# Side-chain swaps in a minibinder against a YkuD domain protein

The target, a YkuD domain-containing protein from Pseudomonadota: MGACAAASTSDAATASPEARLVTHWILDSHDNQGKPFAVVDKKGGQVHIHAADGHLIGSSPALLGLAPGDTAIADIAHRTPASLRPFERTTPAGRFESQPGRNLHGEDIVWLDYAASLAIHRLRPAPAAERRAQRLASASPADNRISLGCVVVPVAFYEQVVAPMLGHARAVVYVLPEDQPVRGFFEAQGL

The starting minibinder, 63 residues long: MTSREKFEKSLEEALKNGTDPAVIERELRAVLAMRAAGEKPQPGLTDADFRDILTEVRHEQRN

Co-folded model of the target and the binder:
Amino acid sequence: MGACAAASTSDAATASPEARLVTHWILDSHDNQGKPFAVVDKKGGQVHIHAADGHLIGSSPALLGLAPGDTAIADIAHRTPASLRPFERTTPAGRFESQPGRNLHGEDIVWLDYAASLAIHRLRPAPAAERRAQRLASASPADNRISLGCVVVPVAFYEQVVAPMLGHARAVVYVLPEDQPVRGFFEAQGL
Amino acid sequence: MTSREKFEKSLEEALKNGTDPAVIERELRAVLAMRAAGEKPQPGLTDADFRDILTEVRHEQRN
């Protein structure tokens, strides 16, 4: 079990101040209710996966919704994907009780909001013009903005980290706001 | 196998064979419209089944 402790120390040092702030709040308040959790840092284009006791299991770049923004359109559950205009393609901020599931190819995914078709999933084949593998490899977080709203991670990270930690039971995923302050954001959700 | 499992398996096969999920979505929405009008296509499936399947088909589209 020593590898988990070493990885925790290194990855915590690289998390953004906002991601660290929220992680401290989660642990101090026990908001994760003893479950593993993820912190999605939209400004940094990163996802951080934590064990139930709060130690960091791993971090990865992630593709995010094309548009900056913290809210989904009100009728997202009834819209066809082709009808979503670019500014509507956000990854909403909030606290999601995630649910393991499967897509129609029989691959496992982690649903954040099933009715909205919002999930964490593996990088999948996509039109070459979208350059998704290159975007995931980019040092610039602005290059990570391409999806309709899902959080898309490299295959290896999904299989080695996401699936073991989030793939077997309900967990908690915290998507950080980007158009408002993070301090106090999740406390206000609990009201 | 349940009717829902049979239907989902047929959609999985169609996707693996290259059927565009947008086409599947359009067909599912047509089925839902027929059911709302009182017709009963796919009588072994509930409206909740179709909504779940529609969510999953929408997810297959460039997400």

In the starting model, the binder lays its third helix against target residues L104, W111, Y114, S117 and H121, a mixture of hydrophobic and polar side chains. Its first helix leans on the target loop carrying L104 and H105, its second touches target T80, and its C-terminal tail reaches target P127, E130 and C150.

None of these binders has been made or assayed, so every structure and every effect on binding is a prediction. Each design is compared with the reference, the best design so far, which at first is the starting sequence.

## E25L

Swapping E25 in the binder's second helix for leucine puts the design far behind in the prediction. The glutamate rests against target T80. Leucine takes away its charge and adds a greasy surface beside a polar residue, but the model cannot place the variant reliably, so the cause is uncertain.

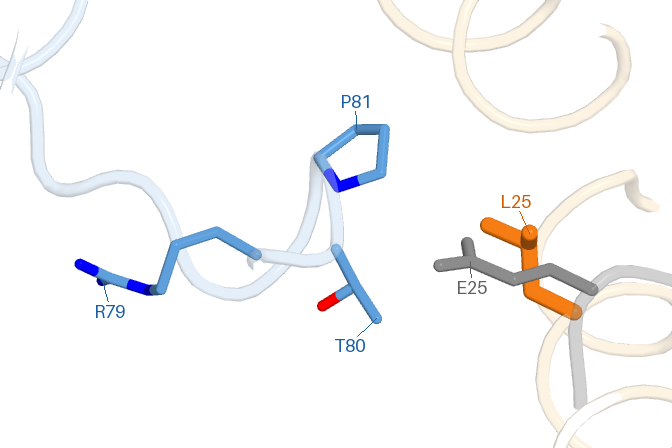
E25L near target R79, T80 and P81, with the old side chain in gray, the new one in orange and target residues in blue. Here and below, any dashes link polar atoms that lie close in one sampled model; only those that persist from model to model count as bonds in the text.

## E25T

With threonine at the same position, the design is much less likely to bind, by the model. No dependable arrangement of the complex emerges. Polarity alone seems insufficient here, and glutamate's charge may matter more than its modest contact with target T80 suggests.

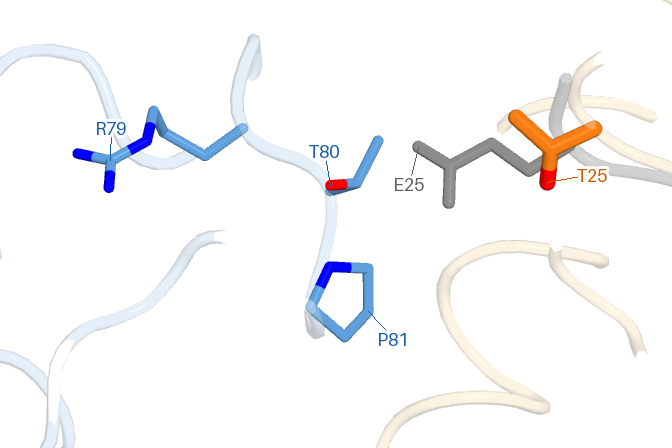
E25T beside target R79, T80 and P81.

## R62P

Proline in place of R62, in the binder's tail, is predicted to destabilize the complex severely. The arginine lies against target P127 and forms a salt bridge with E130. Proline has neither the reach nor the charge for that, and the variant's position on the target is unresolved.

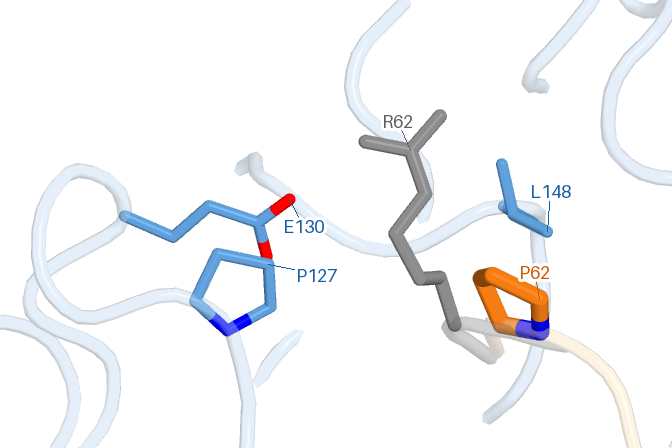
R62P with target P127, E130 and L148.

## R58F

The R58F swap in the third helix comes out behind in the prediction. The arginine touches target P81. An aromatic ring can in principle stack against proline, but the model finds no convincing placement for this design, hinting that arginine supplies more than bulk.

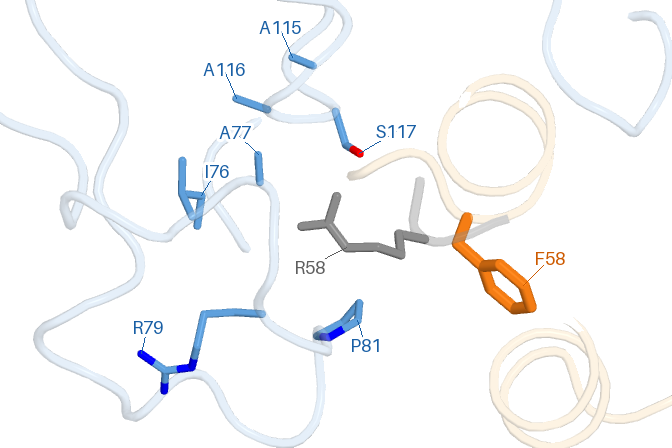
R58F laid onto the earlier design's pose, near target I76, R79, P81 and S117.

## E60F

Replacing E60 in the third helix with phenylalanine makes binding less likely, by the model. The glutamate hydrogen-bonds to target H105 and the backbone of L104, and pairs with the charge of R124. Phenylalanine can do none of this, and its own contacts cannot be assigned with confidence.

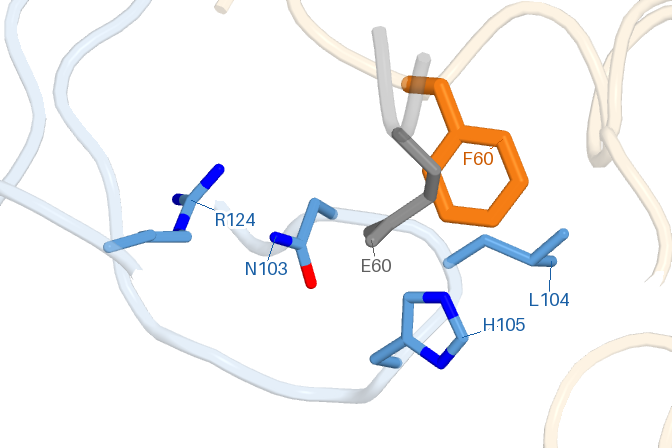
E60F with target N103, L104, H105 and R124.

## E60R

Arginine at position 60 falls far behind in the prediction. In the reference geometry, it would replace the salt bridge to target R124 with neighboring positive charges. Repulsion is plausible, though there is no trustworthy structure to check it against.

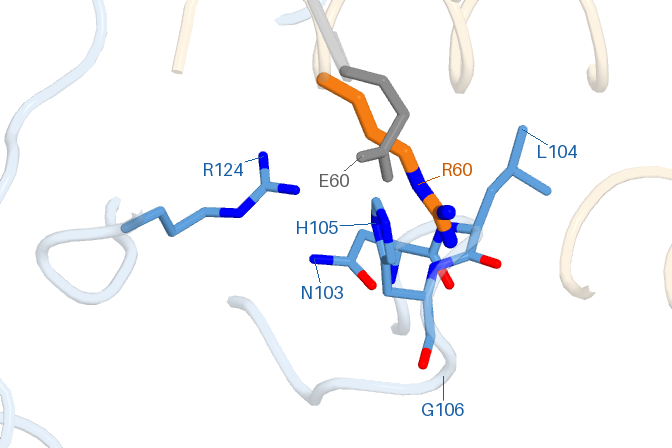
E60R overlaid on the earlier design's pose, beside target L104, H105 and R124.

## E60G

E60G is predicted to destabilize the complex greatly. Glycine gives up the side-chain contacts with target L104, H105 and R124 and tends to loosen a helix, and the binder's placement becomes uncertain. The starting sequence remains the reference.

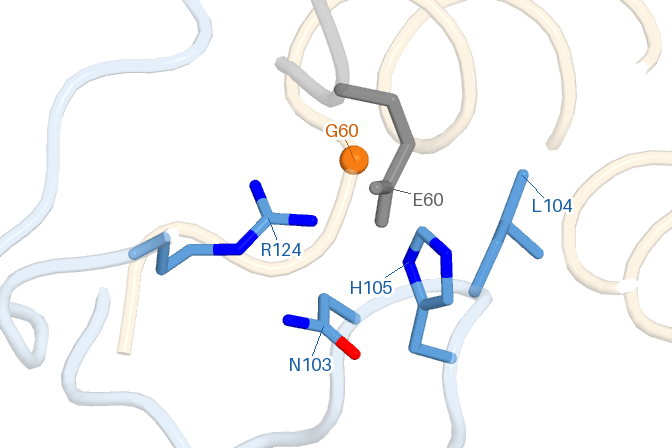
E60G set onto the earlier design's pose, with target N103, L104, H105 and R124.

## H59Q

Glutamine in place of H59, in the third helix, comes out far ahead in the prediction, and this design becomes the reference. The histidine sits against target W111, S117 and H121. Glutamine keeps W111 and S117, adds I109, A119 and C150, and hydrogen-bonds to H121 and R124. A slender, flexible chain ending in an amide seems to suit a pocket with both hydrophobic walls and polar partners.

The surrounding interface shifts too. Binder L11 and I53 now meet target L104, binder E56 loses its hydrogen bond to target Y114, and binder D52 bonds to that tyrosine through its side chain instead of its backbone. The contacts of binder R58, E60 and R62 also differ in this new reference.

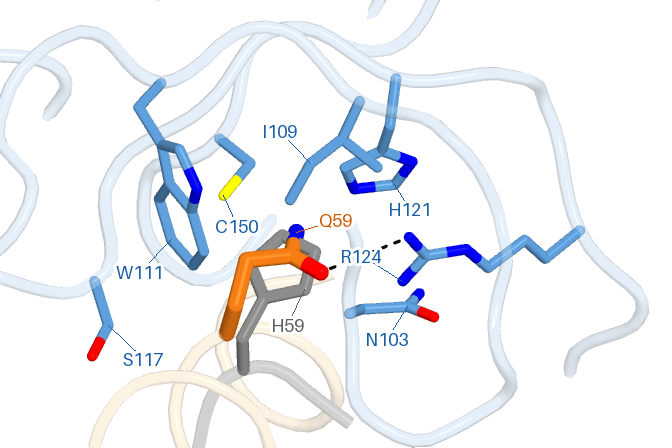
H59Q among target I109, W111, S117, H121, R124 and C150.

## T55P

On the H59Q background, T55P makes binding far less likely, by the model. The threonine nestles against target W111 and Y114, and its backbone hydrogen-bonds to S117. Proline probably distorts the third helix where it meets the target, although the variant yields no reliable complex to inspect.

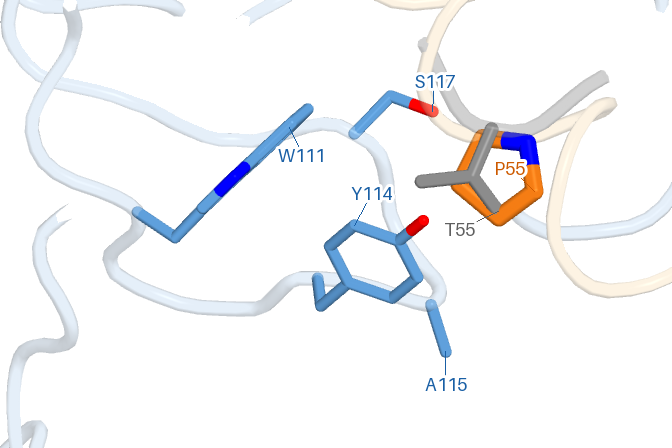
T55P next to target W111, Y114, A115 and S117.

## R62K

Lysine at position 62 leaves the design far behind in the prediction. In the current reference, R62 lies among target I76, P81, S117 and L148. Its side chain hydrogen-bonds to the backbones of A116 and L148, while its main chain pairs with L148, G149 and C150. Lysine keeps the charge, yet the design has no settled placement, which suggests that the branched guanidinium group matters.

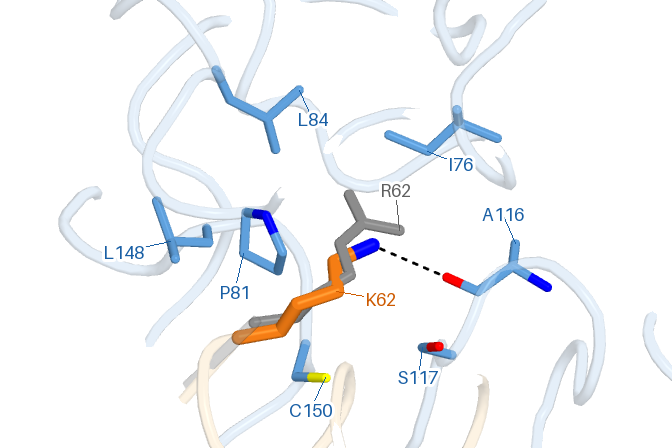
R62K with target I76, P81, A116, S117, L148 and C150.

## Q59Y

Swapping Q59 for tyrosine is predicted to destabilize the complex. The ring still occupies the pocket, touching target N103, I109, W111, H121 and C150, but the hydrogen bonds to H121 and R124 disappear. Binder L11 and I53 also leave target L104, while binder E12 arrives there. As with histidine, ring packing appears to be a poor substitute for the amide's bonds.

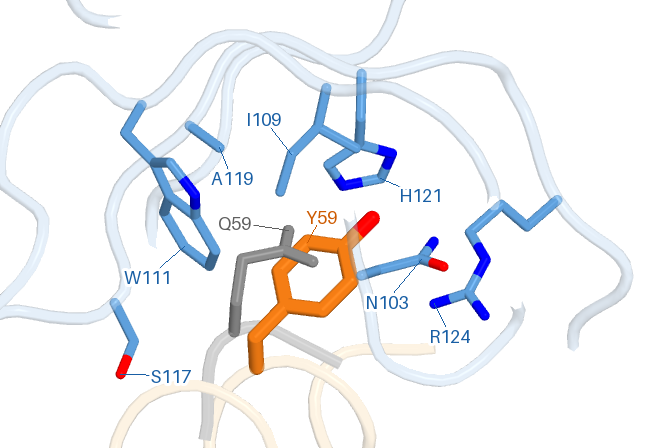
Q59Y among target N103, I109, W111, H121 and R124.

## D52S

D52S, in the third helix, comes out about level in the prediction and is not carried forward. The aspartate's hydrogen bond to target Y114 gives way to a backbone bond and packing from serine, and binder T55 and E56 gain bonds to the same residue. The neighbors may be compensating for the lost carboxylate.

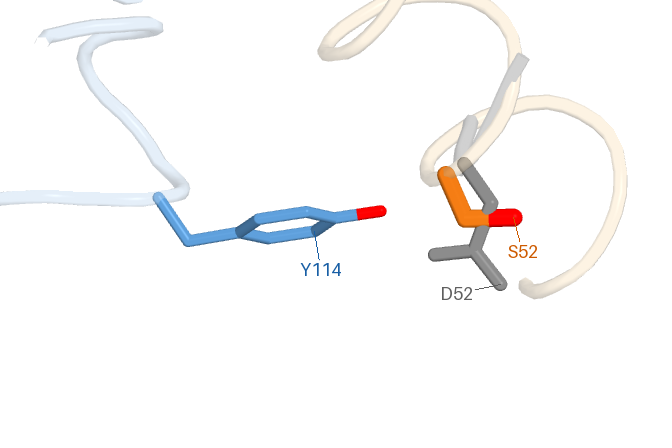
D52S beside target Y114.

## R62P with Q59 in place

Combined with Q59, proline at position 62 is much less likely to bind than the reference, by the model. It cannot reproduce arginine's bonds to the backbones of target A116 and L148, and it lacks a main-chain NH for pairing. The model offers no firm position for the variant.

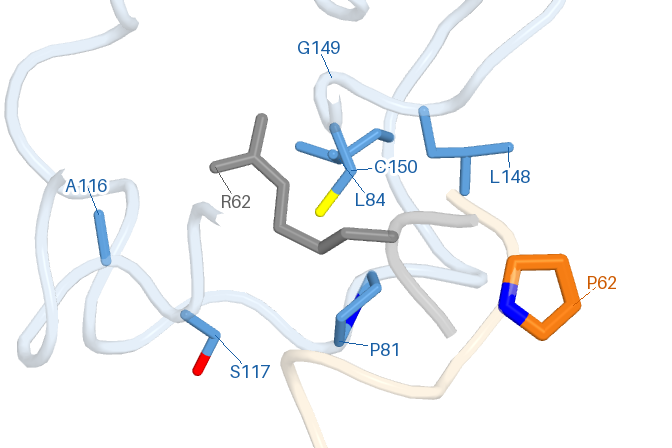
R62P laid onto the earlier design's pose, near target A116, L148, G149 and C150.

## D52Y

A large destabilization is predicted for D52Y. The aspartate that bonds to target Y114 is gone, and no credible docked arrangement results. Since serine is tolerated, tyrosine's bulk is a likelier cause than the missing charge.

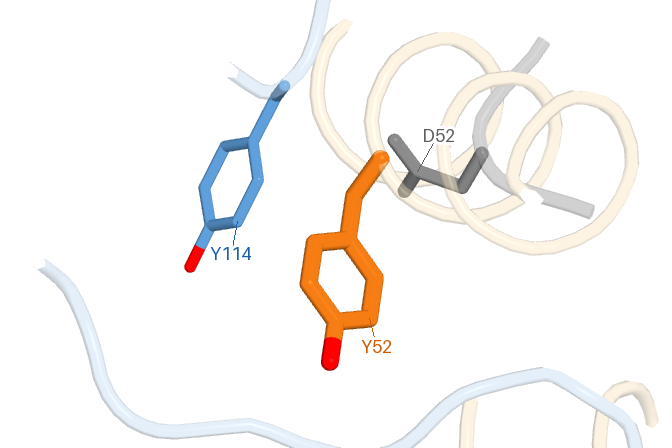
D52Y with target Y114.

## R58Q

The R58Q design trails far behind in the prediction. R58 now stretches past target A77 and P81 and hydrogen-bonds to S117 and the backbones of I76 and R79. Glutamine, shorter and neutral, probably cannot bridge these separate segments, though the variant's geometry is too uncertain to say.

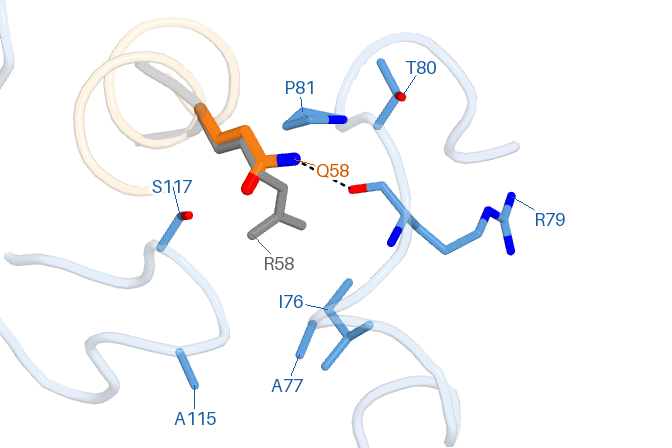
R58Q with target I76, A77, R79, P81 and S117.

## R62T

Threonine at position 62 sharply lowers the modelled likelihood of binding. The complex is poorly defined, and so short a side chain is unlikely to span the backbones of target A116 and L148. Along with lysine and proline, it points to a need for arginine's reach and hydrogen-bond donors.

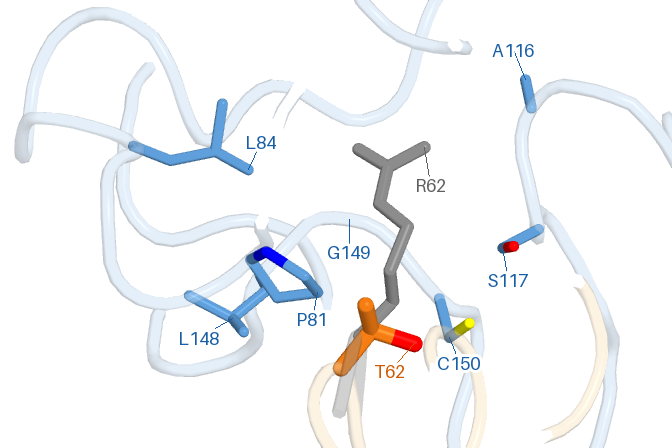
R62T near target P81, A116, S117, L148 and C150.

## L15Y

In the first helix, L15Y comes out behind in the prediction. Both side chains lie against target L104 and H105, so the direct contacts do not explain the result. Binder T55 gains contact with target S117 while binder I53 loses target L104, perhaps because the larger ring disturbs the packing around that leucine.

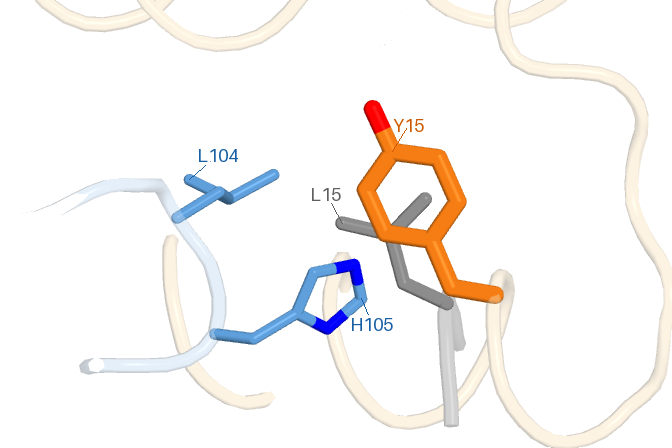
L15Y against target L104 and H105.

## E60L

Leucine at position 60 is predicted to stabilize the complex greatly, and E60L joins H59Q in the reference. Before the swap, E60 touches target N103 and H105 and hydrogen-bonds to the L104–H105 loop, but no longer pairs with R124. Leucine keeps the packing and gives up the bonds. Binder E56 gains a backbone-to-backbone bond with target L104, binder Q59 trades contact with target C150 for N103, and binder R62 loses its main-chain bonds to target L148 and G149.

Leucine may help by covering the loop without burying a charge. The phenylalanine, arginine and glycine swaps were made with H59 and the salt bridge present, so their different outcomes could reflect the background as well as the side chain.

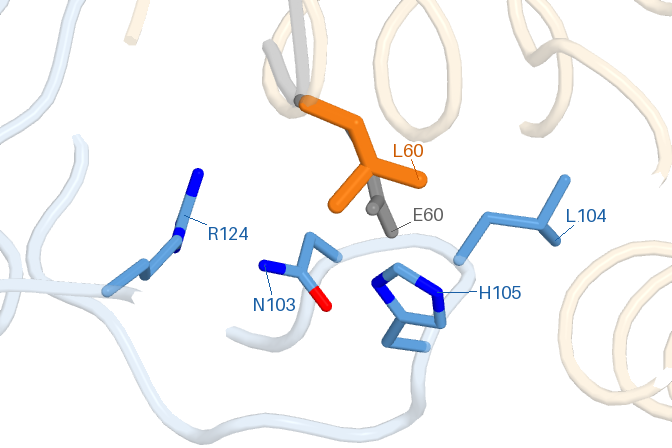
E60L with target N103, L104, H105 and R124.

## The H59Q/E60L design

The best design overall is H59Q/E60L, far ahead of the start in the prediction and with a confidently modelled interface: MTSREKFEKSLEEALKNGTDPAVIERELRAVLAMRAAGEKPQPGLTDADFRDILTEVRQLQRN

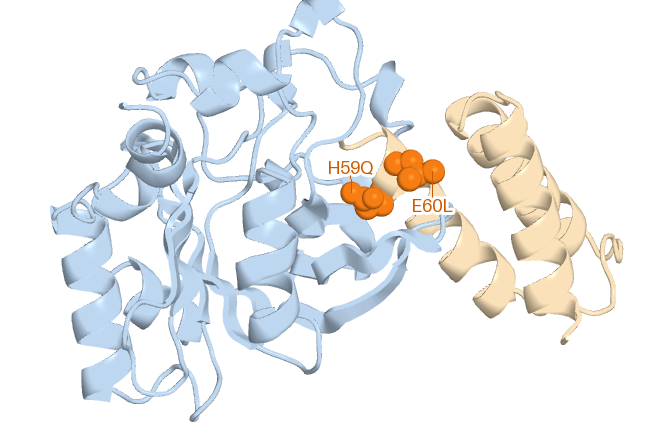
The whole H59Q/E60L complex, with the target in pale blue, the binder in pale orange and the swapped side chains as orange spheres.

## What this target wants

The predictions favor an interface carried by the binder's third helix and tail. At position 59 they prefer glutamine to histidine or tyrosine, apparently because it fits beside target I109 and W111 while bonding to H121 and R124. With Q59 present, they prefer leucine to glutamate at 60, against target N103 and H105. Arginines at 58 and 62 reach the target's backbone, and no replacement tried matches them, not even lysine at 62.

Around this core, binder L11, L15, I53 and V57 enclose target L104 in aliphatic side chains, and T55 rests on target W111 and Y114. Position 52 accepts a small polar residue, aspartate or serine, while 25 does best as glutamate for reasons the contacts leave unclear. The predictions argue against proline at 55 or 62, against the aromatic swaps tried at 15, 52, 58 and 59, and, at least on the starting background, against phenylalanine, arginine or glycine at 60.